# Recognizing a loop-rich surface on a 4Fe-4S dicluster protein

A helix keeps most of its backbone hydrogen bonds to itself, whereas a loop often leaves them available to a partner. The chemical problem at this site was to fit helices against a surface made largely of loops, where exposed backbone lay among prolines, nonpolar side chains and charges of both signs. The target was a 4Fe-4S dicluster domain-containing protein from Eubacteriales, and the binder was a helical miniprotein of 63 residues.

Target sequence: MSANKTHPWTILLECRQQIPCDPCTTACKTGAITMEHLTDCPTFHPEKCVGCKLCVAACPGQAIFFQVPDAGDGQATVTFPYEYLPLPVVGQEVSAVDAFGQPVCAAVVDAVEQRPAFDRTALVTLRFPAEYREQVRFLKRLTREVG

Starting binder: NLERIALHLLSKAKRKFKRNGKQAYKFATREDRYIFVERILYIQGFSPEETEEIISYLRKHFQ

Predicted structure:
């Protein structure tokens, strides 16, 4: 086996649905996310990924994450969609949670991205100690309100 | 208010599915779309009871 290191980020595809679904493959403009059948879990091709995060914003199940596993200083980052208001602000300390909403660690908001290509979905990036990168997938909501 | 959250999440999932799910949109059922909401509620820390209440509300009142 050979190591393939092309960029510091990766895409995490954590979709477990067995229903017809293809928004991620359609949103990806480089063919980095593919599936053979509409009910398949998608396959990620890291050599084709340019880091645009369109797939993160497009997933209706919010099952796709952009991750920098080693962001320096013993830290990692993860990026996910955030559909609530108010948006967190860069520098804000939040409680990071796993894919089941369970508390993991303290994290700092590293970015909040709002771009037309994300079609009204804000993307939030958290920075946190890298030992938690296999767990952190979201933040504890600042409020239960929606926009 | 759980109802407002449910409607918001369903609307977001439906929009993403319609906008980007060209082939899948033809074959996905209404129930398939509720599966997306259920997953999102899990990630966002809703209890199983809250999740069931939200999904039941959507099934009863919306398509």
């Amino acid at each position: 086996m050979s190591a393939n290191k092309t960029h510091p980020w990766t895409i995490l595809l954590e979709c477990r649905q067995q229903i017809p679904c293809d928004p991620c493959t359609t949103a990806c403009k480089t063919g980095a996310i593919t599936m053979e059948h509409l009910t398949d879990c998608p396959t990620f091709h890291p050599e084709k990924c340019v880091g645009c995060k369109l797939c993160v914003a497009a997933c209706p199940g919010q099952a796709i994450f952009f991750q920098v596993p080693d962001a320096g200083d013993g830290q990692a980052t993860v990026t996910f969609p955030y559909e609530y208001l108010p948006l967190p602000v860069v520098g804000q300390e939040v409680s990071a949670v796993d894919a089941f909403g369970q508390p993991v660690c303290a994290a700092v908001v590293d970015a909040v991205e709002q771009r037309p290509a994300f079609d009204r979905t804000a993307l939030v990036t958290l920075r946190f100690p890298a030992e938690y990168r296999e767990q952190v997938r979201f933040l504890k909501r600042l409020t239960r309100e929606v926009g | 208010n759980l109802e407002r959250i449910a409607l918001h999440l369903l609307s977001k999932a439906k929009r993403k599915f319609k906008r980007n799910g060209k082939q899948a949109y033809k074959f996905a059922t209404r129930e398939d779309r509720y599966i997306f909401v259920e997953r999102i509620l899990y990630i966002q820390g809703f209890s199983p009871e809250e999740t069931e209440e939200i999904i039941s509300y959507l099934r009863k009142h919306f398509q």

Every structure and outcome here came from a computational prediction of the interface, and none from an experiment. Each step introduced mutations into the best design so far, called the reference, and was judged against it.

## 1. R39→G + F46→I

Combining R39→G + F46→I greatly decreased predicted affinity. In the starting binder, R39 of helix 3 had hydrogen-bonded to the backbone of target G61 and lain against target A63, while the loop residue F46 had rested on target R141. The variant could not be placed reliably on the target. Glycine removes the side chain and tends to destabilize helices, a plausible cause, although the two mutations were not separated.

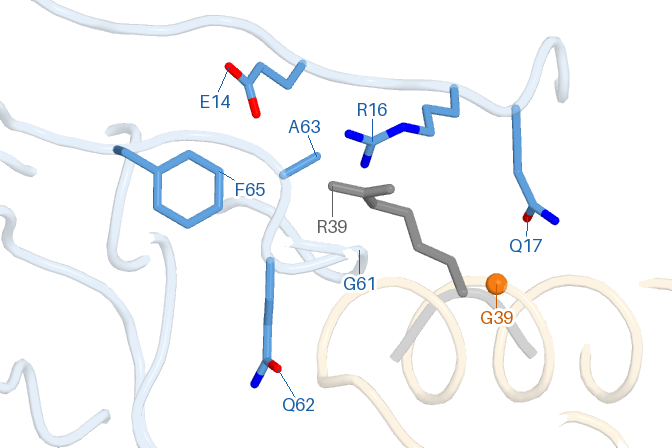
R39→G near target E14, R16, G61 and A63, with the old side chain gray, the new one orange and target residues blue. Only one of the repeated predictions is pictured each time, with dashes for its possible hydrogen bonds; the text goes by what most predictions agree on, which may be fewer bonds.

## 2. K16→E + F36→W

With K16→E + F36→W, the binder underperformed in silico. Its K16, in helix 1, had formed a salt bridge with target E83 and hydrogen bonds to target T121 and the A57 backbone. Glutamate lost these and brought a negative charge near target D119. In helix 3, tryptophan kept most of the contacts of F36, so the charge reversal seemed the likelier cause.

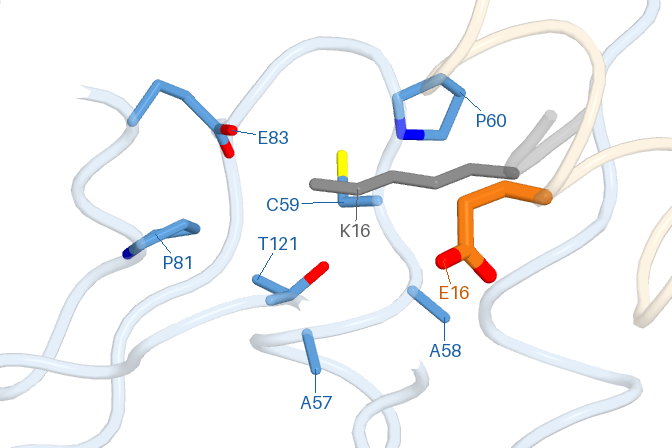
K16→E among target A57, A58, E83 and T121.

## 3. Q23→N

Q23→N left predicted affinity essentially unchanged, and the reference stayed. Both amides, at this position in binder helix 2, touched target L38 and hydrogen-bonded through their backbone to target D22. Shortening the side chain by one methylene apparently mattered little.

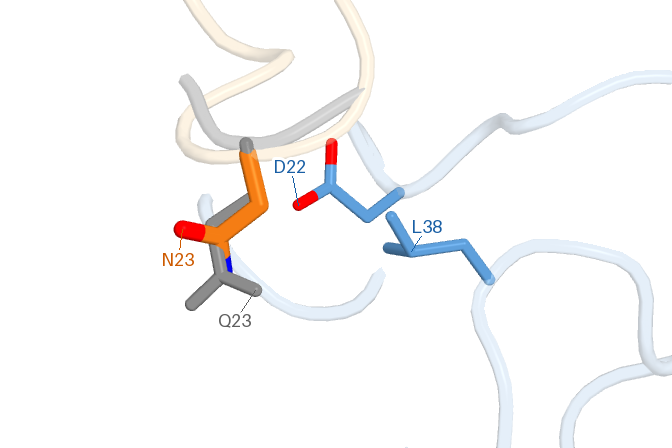
Q23→N beside target D22 and L38.

## 4. N20→F + Q44→L

N20→F + Q44→L increased predicted affinity, and the variant became the reference. Binder N20, in helix 1, had touched target P23. Phenylalanine also reached target A27 and A58, while keeping the backbone hydrogen bond to target T26. In helix 3, leucine gave up the hydrogen bonds of Q44 but stayed against target Y84 and F138.

Both mutations replaced an amide with a hydrocarbon beside nonpolar groups. Burying such surfaces releases water and may have outweighed the lost bonds, but neither mutation could be credited separately.

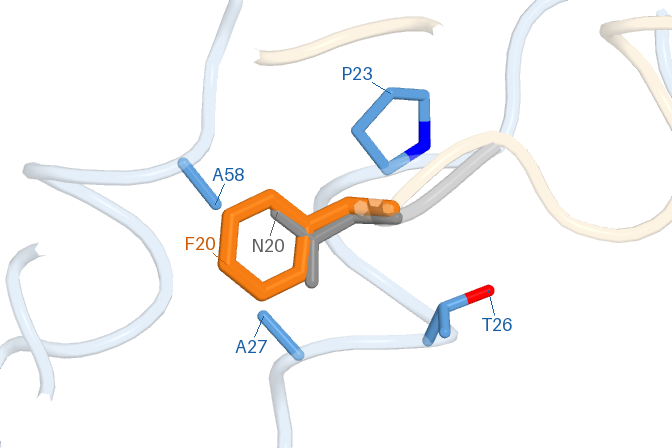
N20→F beside target P23, T26, A27 and A58.

## 5. I5→T + I43→V

The pair I5→T + I43→V underperformed the new reference in silico. Binder I43, in helix 3, had nestled among target F65, A99, R137 and F138, and valine reached only F138. In helix 1, threonine traded the contact of I5 with target V146 for a hydrogen bond to target R141. Lost nonpolar packing at either position could have explained the decline.

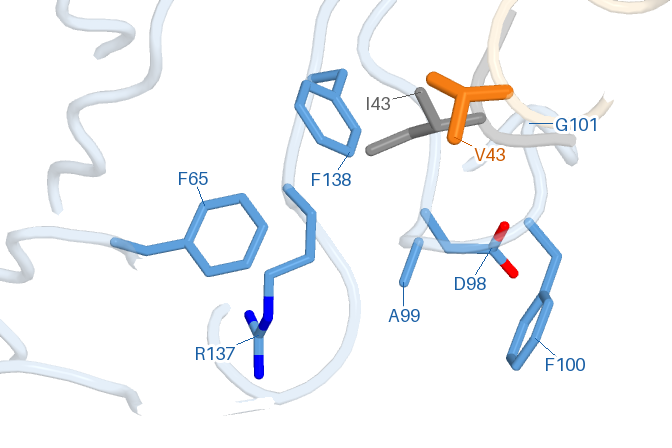
I43→V among target F65, A99, R137 and F138.

## 6. I5→D + F36→S

Predicted affinity fell steeply with I5→D + F36→S, and no dependable binding arrangement emerged. Binder F36 had covered target I19, C21, P60 and G61, a patch that serine was probably too small to span. Aspartate meanwhile put a charge where binder I5 had met target V146, so either mutation might have been responsible.

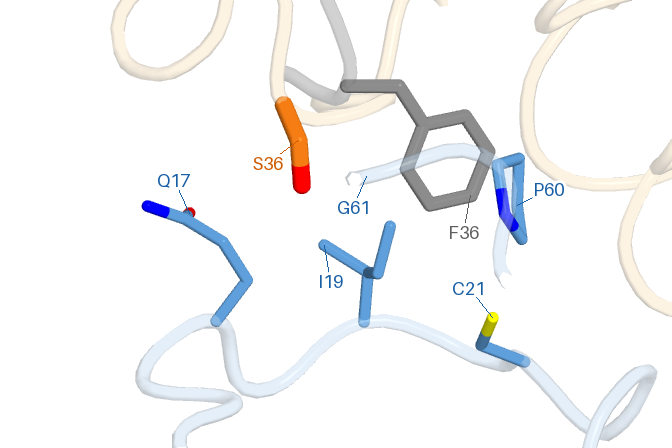
F36→S near target I19, C21, P60 and G61.

## 7. R39→V

On its own, R39→V underperformed by a wide margin in silico. In this reference, binder R39 had hydrogen-bonded to the backbone of target E14 and touched target A63, despite the like charge of target R16 nearby. With valine, the position of the binder became uncertain. Together with step 1, this suggested a need for arginine's reach and hydrogen-bond donors, although valine, like glycine, also suits helices less well.

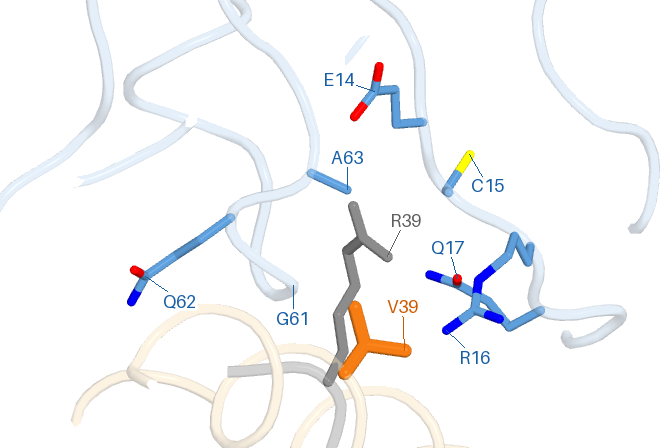
R39→V, with the variant laid onto the earlier design's pose, near target E14, R16, G61 and A63.

## 8. Q23→A

Q23→A decreased predicted affinity. Like glutamine, alanine touched target L38 and kept the backbone hydrogen bond to target D22, so the local contacts offered no clear explanation. Elsewhere some contacts formed and others lapsed, including that of binder H8 with target Y84. Since asparagine had been tolerated, a somewhat larger or polar side chain may have helped to seat helix 2.

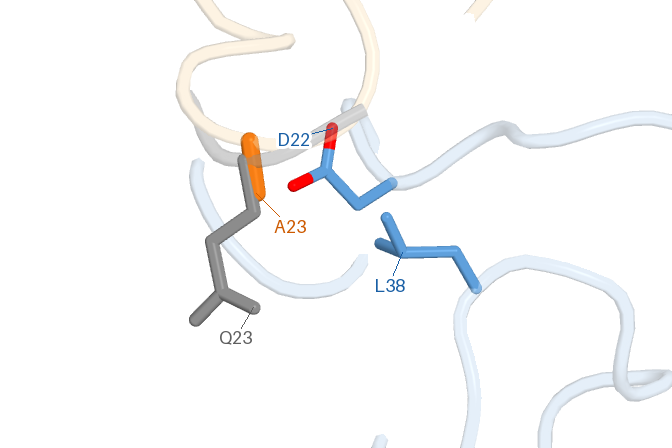
Q23→A beside target D22 and L38.

## 9. A28→H + E50→H

After A28→H + E50→H, predicted affinity was about the same, and neither mutation was kept. The binder's loop position 28 only grazed target P20 with either residue. In helix 4, E50 had made marginal contact with target R144, and histidine found no lasting partner. Both positions appeared peripheral.

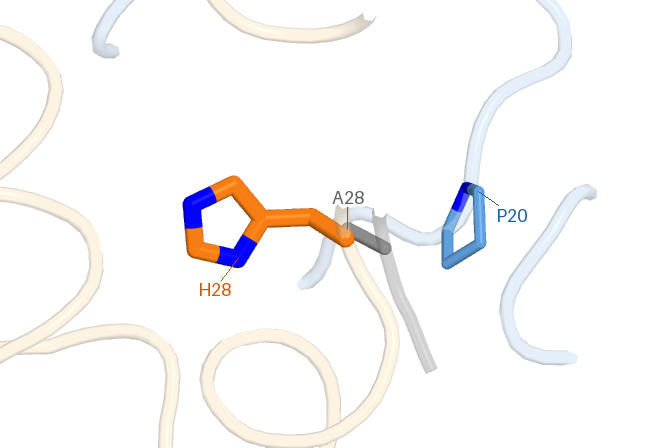
A28→H near target P20.

## 10. F36→H

F36→H outperformed the reference in silico and replaced it. Histidine still lay against target I19, P60 and G61, though no longer C21, while binder F20 and K22 gained contact with target T26. A smaller, more polar ring may have fitted this backbone-rich patch better and let neighboring residues settle. No new hydrogen bond from the histidine accounted for the gain.

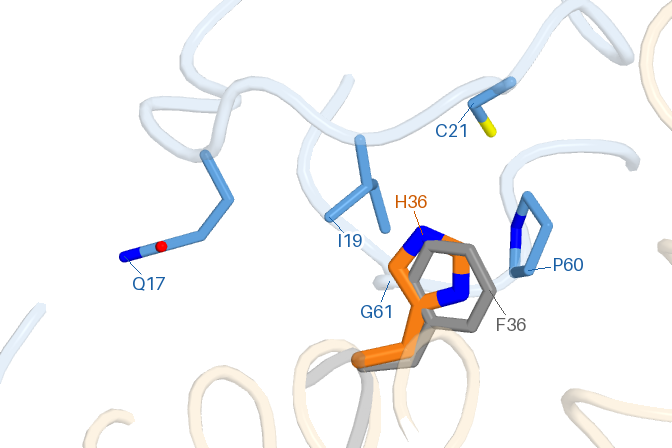
F36→H beside target I19, C21, P60 and G61.

## 11. K12→R

Predicted affinity held level with K12→R, which was not adopted. Arginine preserved the salt bridge from binder helix 1 to target E83 and added hydrogen bonds to the backbone of target C59 and P60. However, binder L9 lost contact with target Y84, and binder A13 with target P60. The gains and losses may have cancelled.

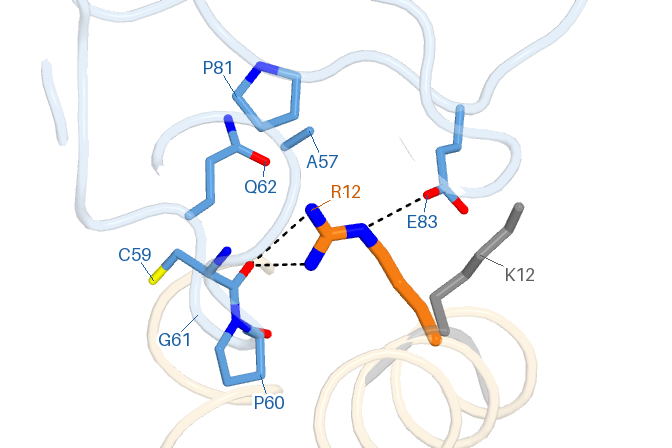
K12→R near target C59, P60 and E83.

## 12. I5→E + Y42→R

I5→E + Y42→R lowered predicted affinity. Binder I5 had rested against target R144 and V146, whereas glutamate formed a salt bridge with target R141. In helix 3, arginine touched target F100, but the backbone hydrogen bond between position 42 and target G101 disappeared. An exposed salt bridge competes with water and may have been a poor exchange for the lost interactions.

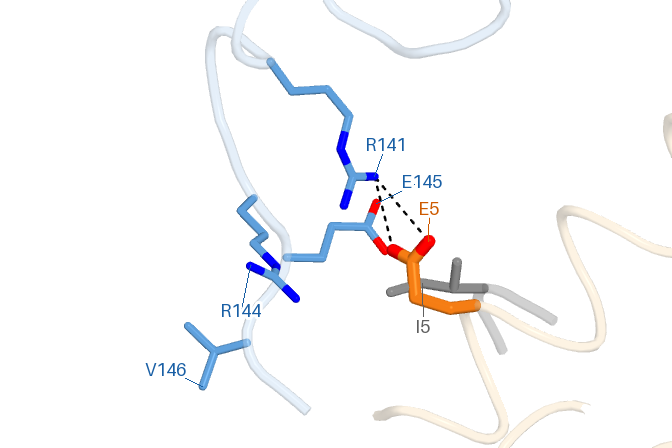
I5→E near target R141, R144 and V146.

## 13. K12→R + Y42→R

The combination K12→R + Y42→R performed on a par with the reference in silico and was set aside. Binder R12 behaved as in step 11. Binder R42 again touched target F100, this time retaining the backbone bond to target G101. Its tolerance here pointed toward I5→E as the costlier mutation in step 12.

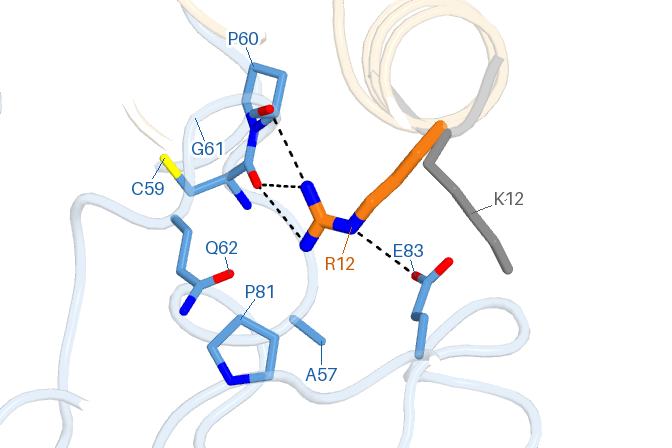
K12→R near target C59, P60, G61 and E83.

## 14. R15→M + F20→V

A large decrease in predicted affinity followed R15→M + F20→V. Binder R15, in helix 1, had formed a salt bridge with target D119, and methionine made no persistent contact. Valine touched the same target residues as F20, though presumably over less area. The lost charge pair, thinner packing and valine's weaker helix preference could all have contributed.

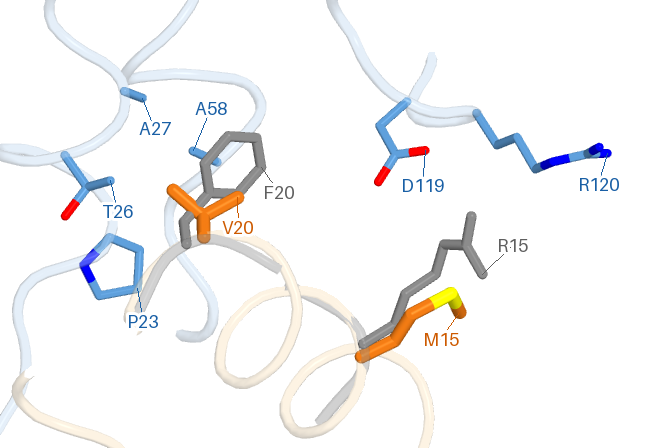
F20→V and R15→M, with target P23, T26, A27, A58, D119 and R120.

## 15. F20→Y

F20→Y made no appreciable difference to predicted affinity, so phenylalanine stayed. Tyrosine covered the same target residues, P23, T26, A27 and A58, and kept the backbone bond to T26. The ring seemed to do the work, with the hydroxyl tolerated but unrewarded.

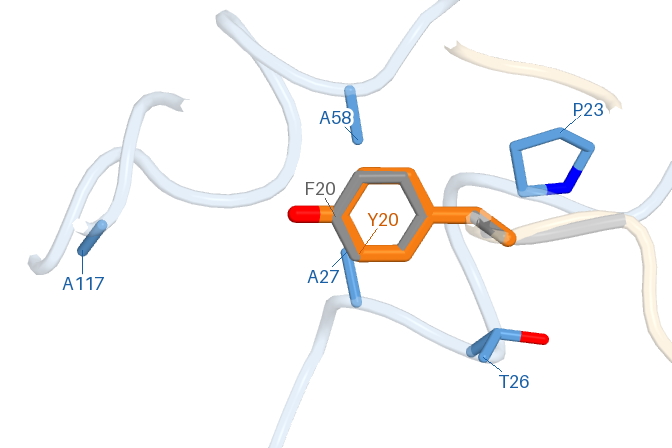
F20→Y beside target P23, T26, A27 and A58.

## 16. H8→Y

The H8→Y variant underperformed in silico. Like histidine, tyrosine in binder helix 1 hydrogen-bonded to the backbone of target E83 and lay against target Y84 and V146. Farther along, binder F20 lost touch with target T26. The longer side chain may have nudged the helix, but the contacts did not establish a cause.

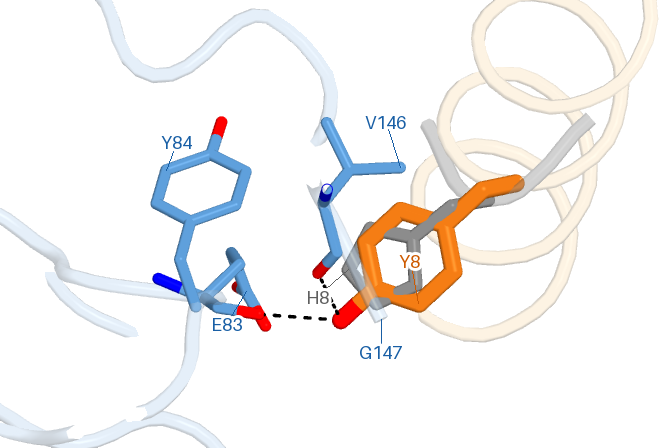
H8→Y beside target E83, Y84 and V146.

## 17. H36→S + L44→W

H36→S + L44→W sharply reduced predicted affinity and left no credible model of the complex. Serine removed the ring that had covered target I19, P60 and G61, while tryptophan may have crowded the space leucine had occupied beside target Y84 and F138. The result echoed step 6, but serine again came with a second mutation.

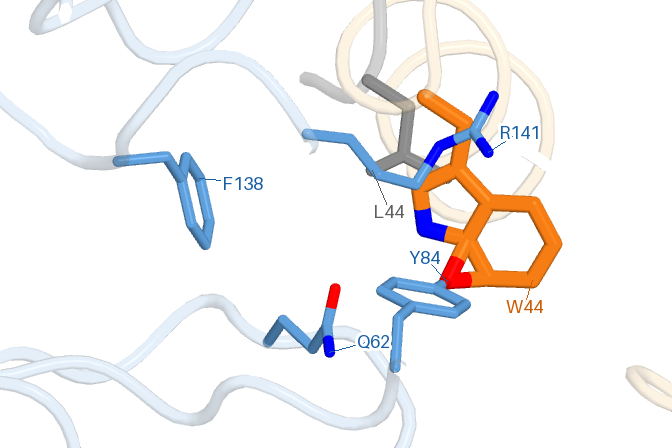
L44→W near target Q62, Y84, F138 and R141.

## 18. R33→K

With R33→K, predicted affinity decreased. Binder R33, in helix 3, had only brushed target I19 and P20, and lysine made no stable contact. Binder F20 also lost contact with target T26. These small differences did not readily explain the outcome, and arginine may have had an indirect structural role.

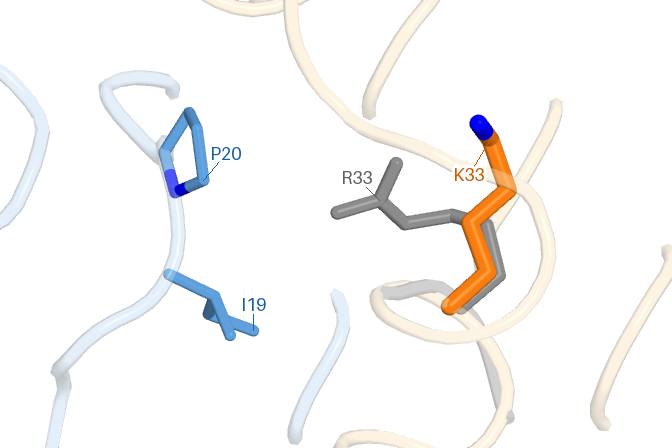
R33→K near target I19 and P20.

## What the target asked of a binder

The best design was the reference from step 10, carrying N20→F + Q44→L + F36→H. It far outperformed the starting binder in silico, and its interface was predicted with confidence.

Final binder: NLERIALHLLSKAKRKFKRFGKQAYKFATREDRYIHVERILYILGFSPEETEEIISYLRKHFQ

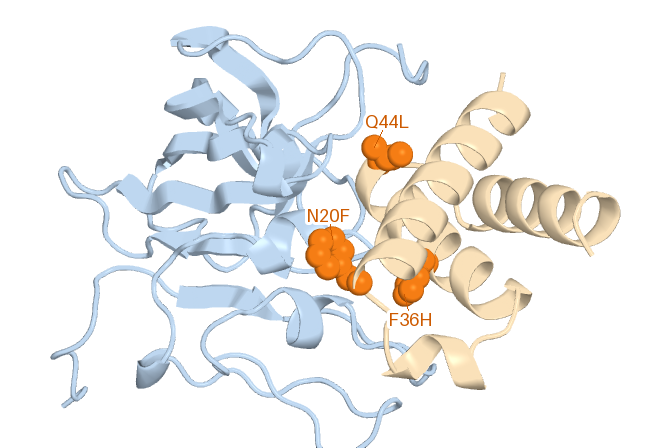
The whole final complex, with the target pale blue, the binder pale orange and the side chains that differ from the start as orange spheres.

Along binder helix 1, the predictions favored positive charges facing the target's acids: lysine or arginine at 12 and lysine at 16 for target E83, and R15 and R19 for target D119. At binder position 20 they favored phenylalanine or tyrosine over target P23, A27 and A58. Near target V146, binder I5 and H8 were the preferred residues. In helix 2, the backbone bonded to target D22, and either amide served at position 23.

On binder helix 3, the predictions favored a compact ring at 36, with histidine ahead of phenylalanine, and arginine at 39 to reach the target's loop backbone. Binder I43 and L44 supplied aliphatic packing around target F138. Positions 28, 42 and 50 tolerated the replacements tried.

The clearest mutations to avoid, each tested alone, were R39→V, Q23→A, H8→Y and R33→K. Evidence from pairs, which was less certain, argued against polar residues at binder position 5, losing the positive charge at 15 or 16, valine at 20 or 43, serine at 36 and tryptophan at 44. Overall, the predictions favored well-fitted packing and the preservation of existing polar anchors, while extra hydrogen bonds or salt bridges did not by themselves improve a design.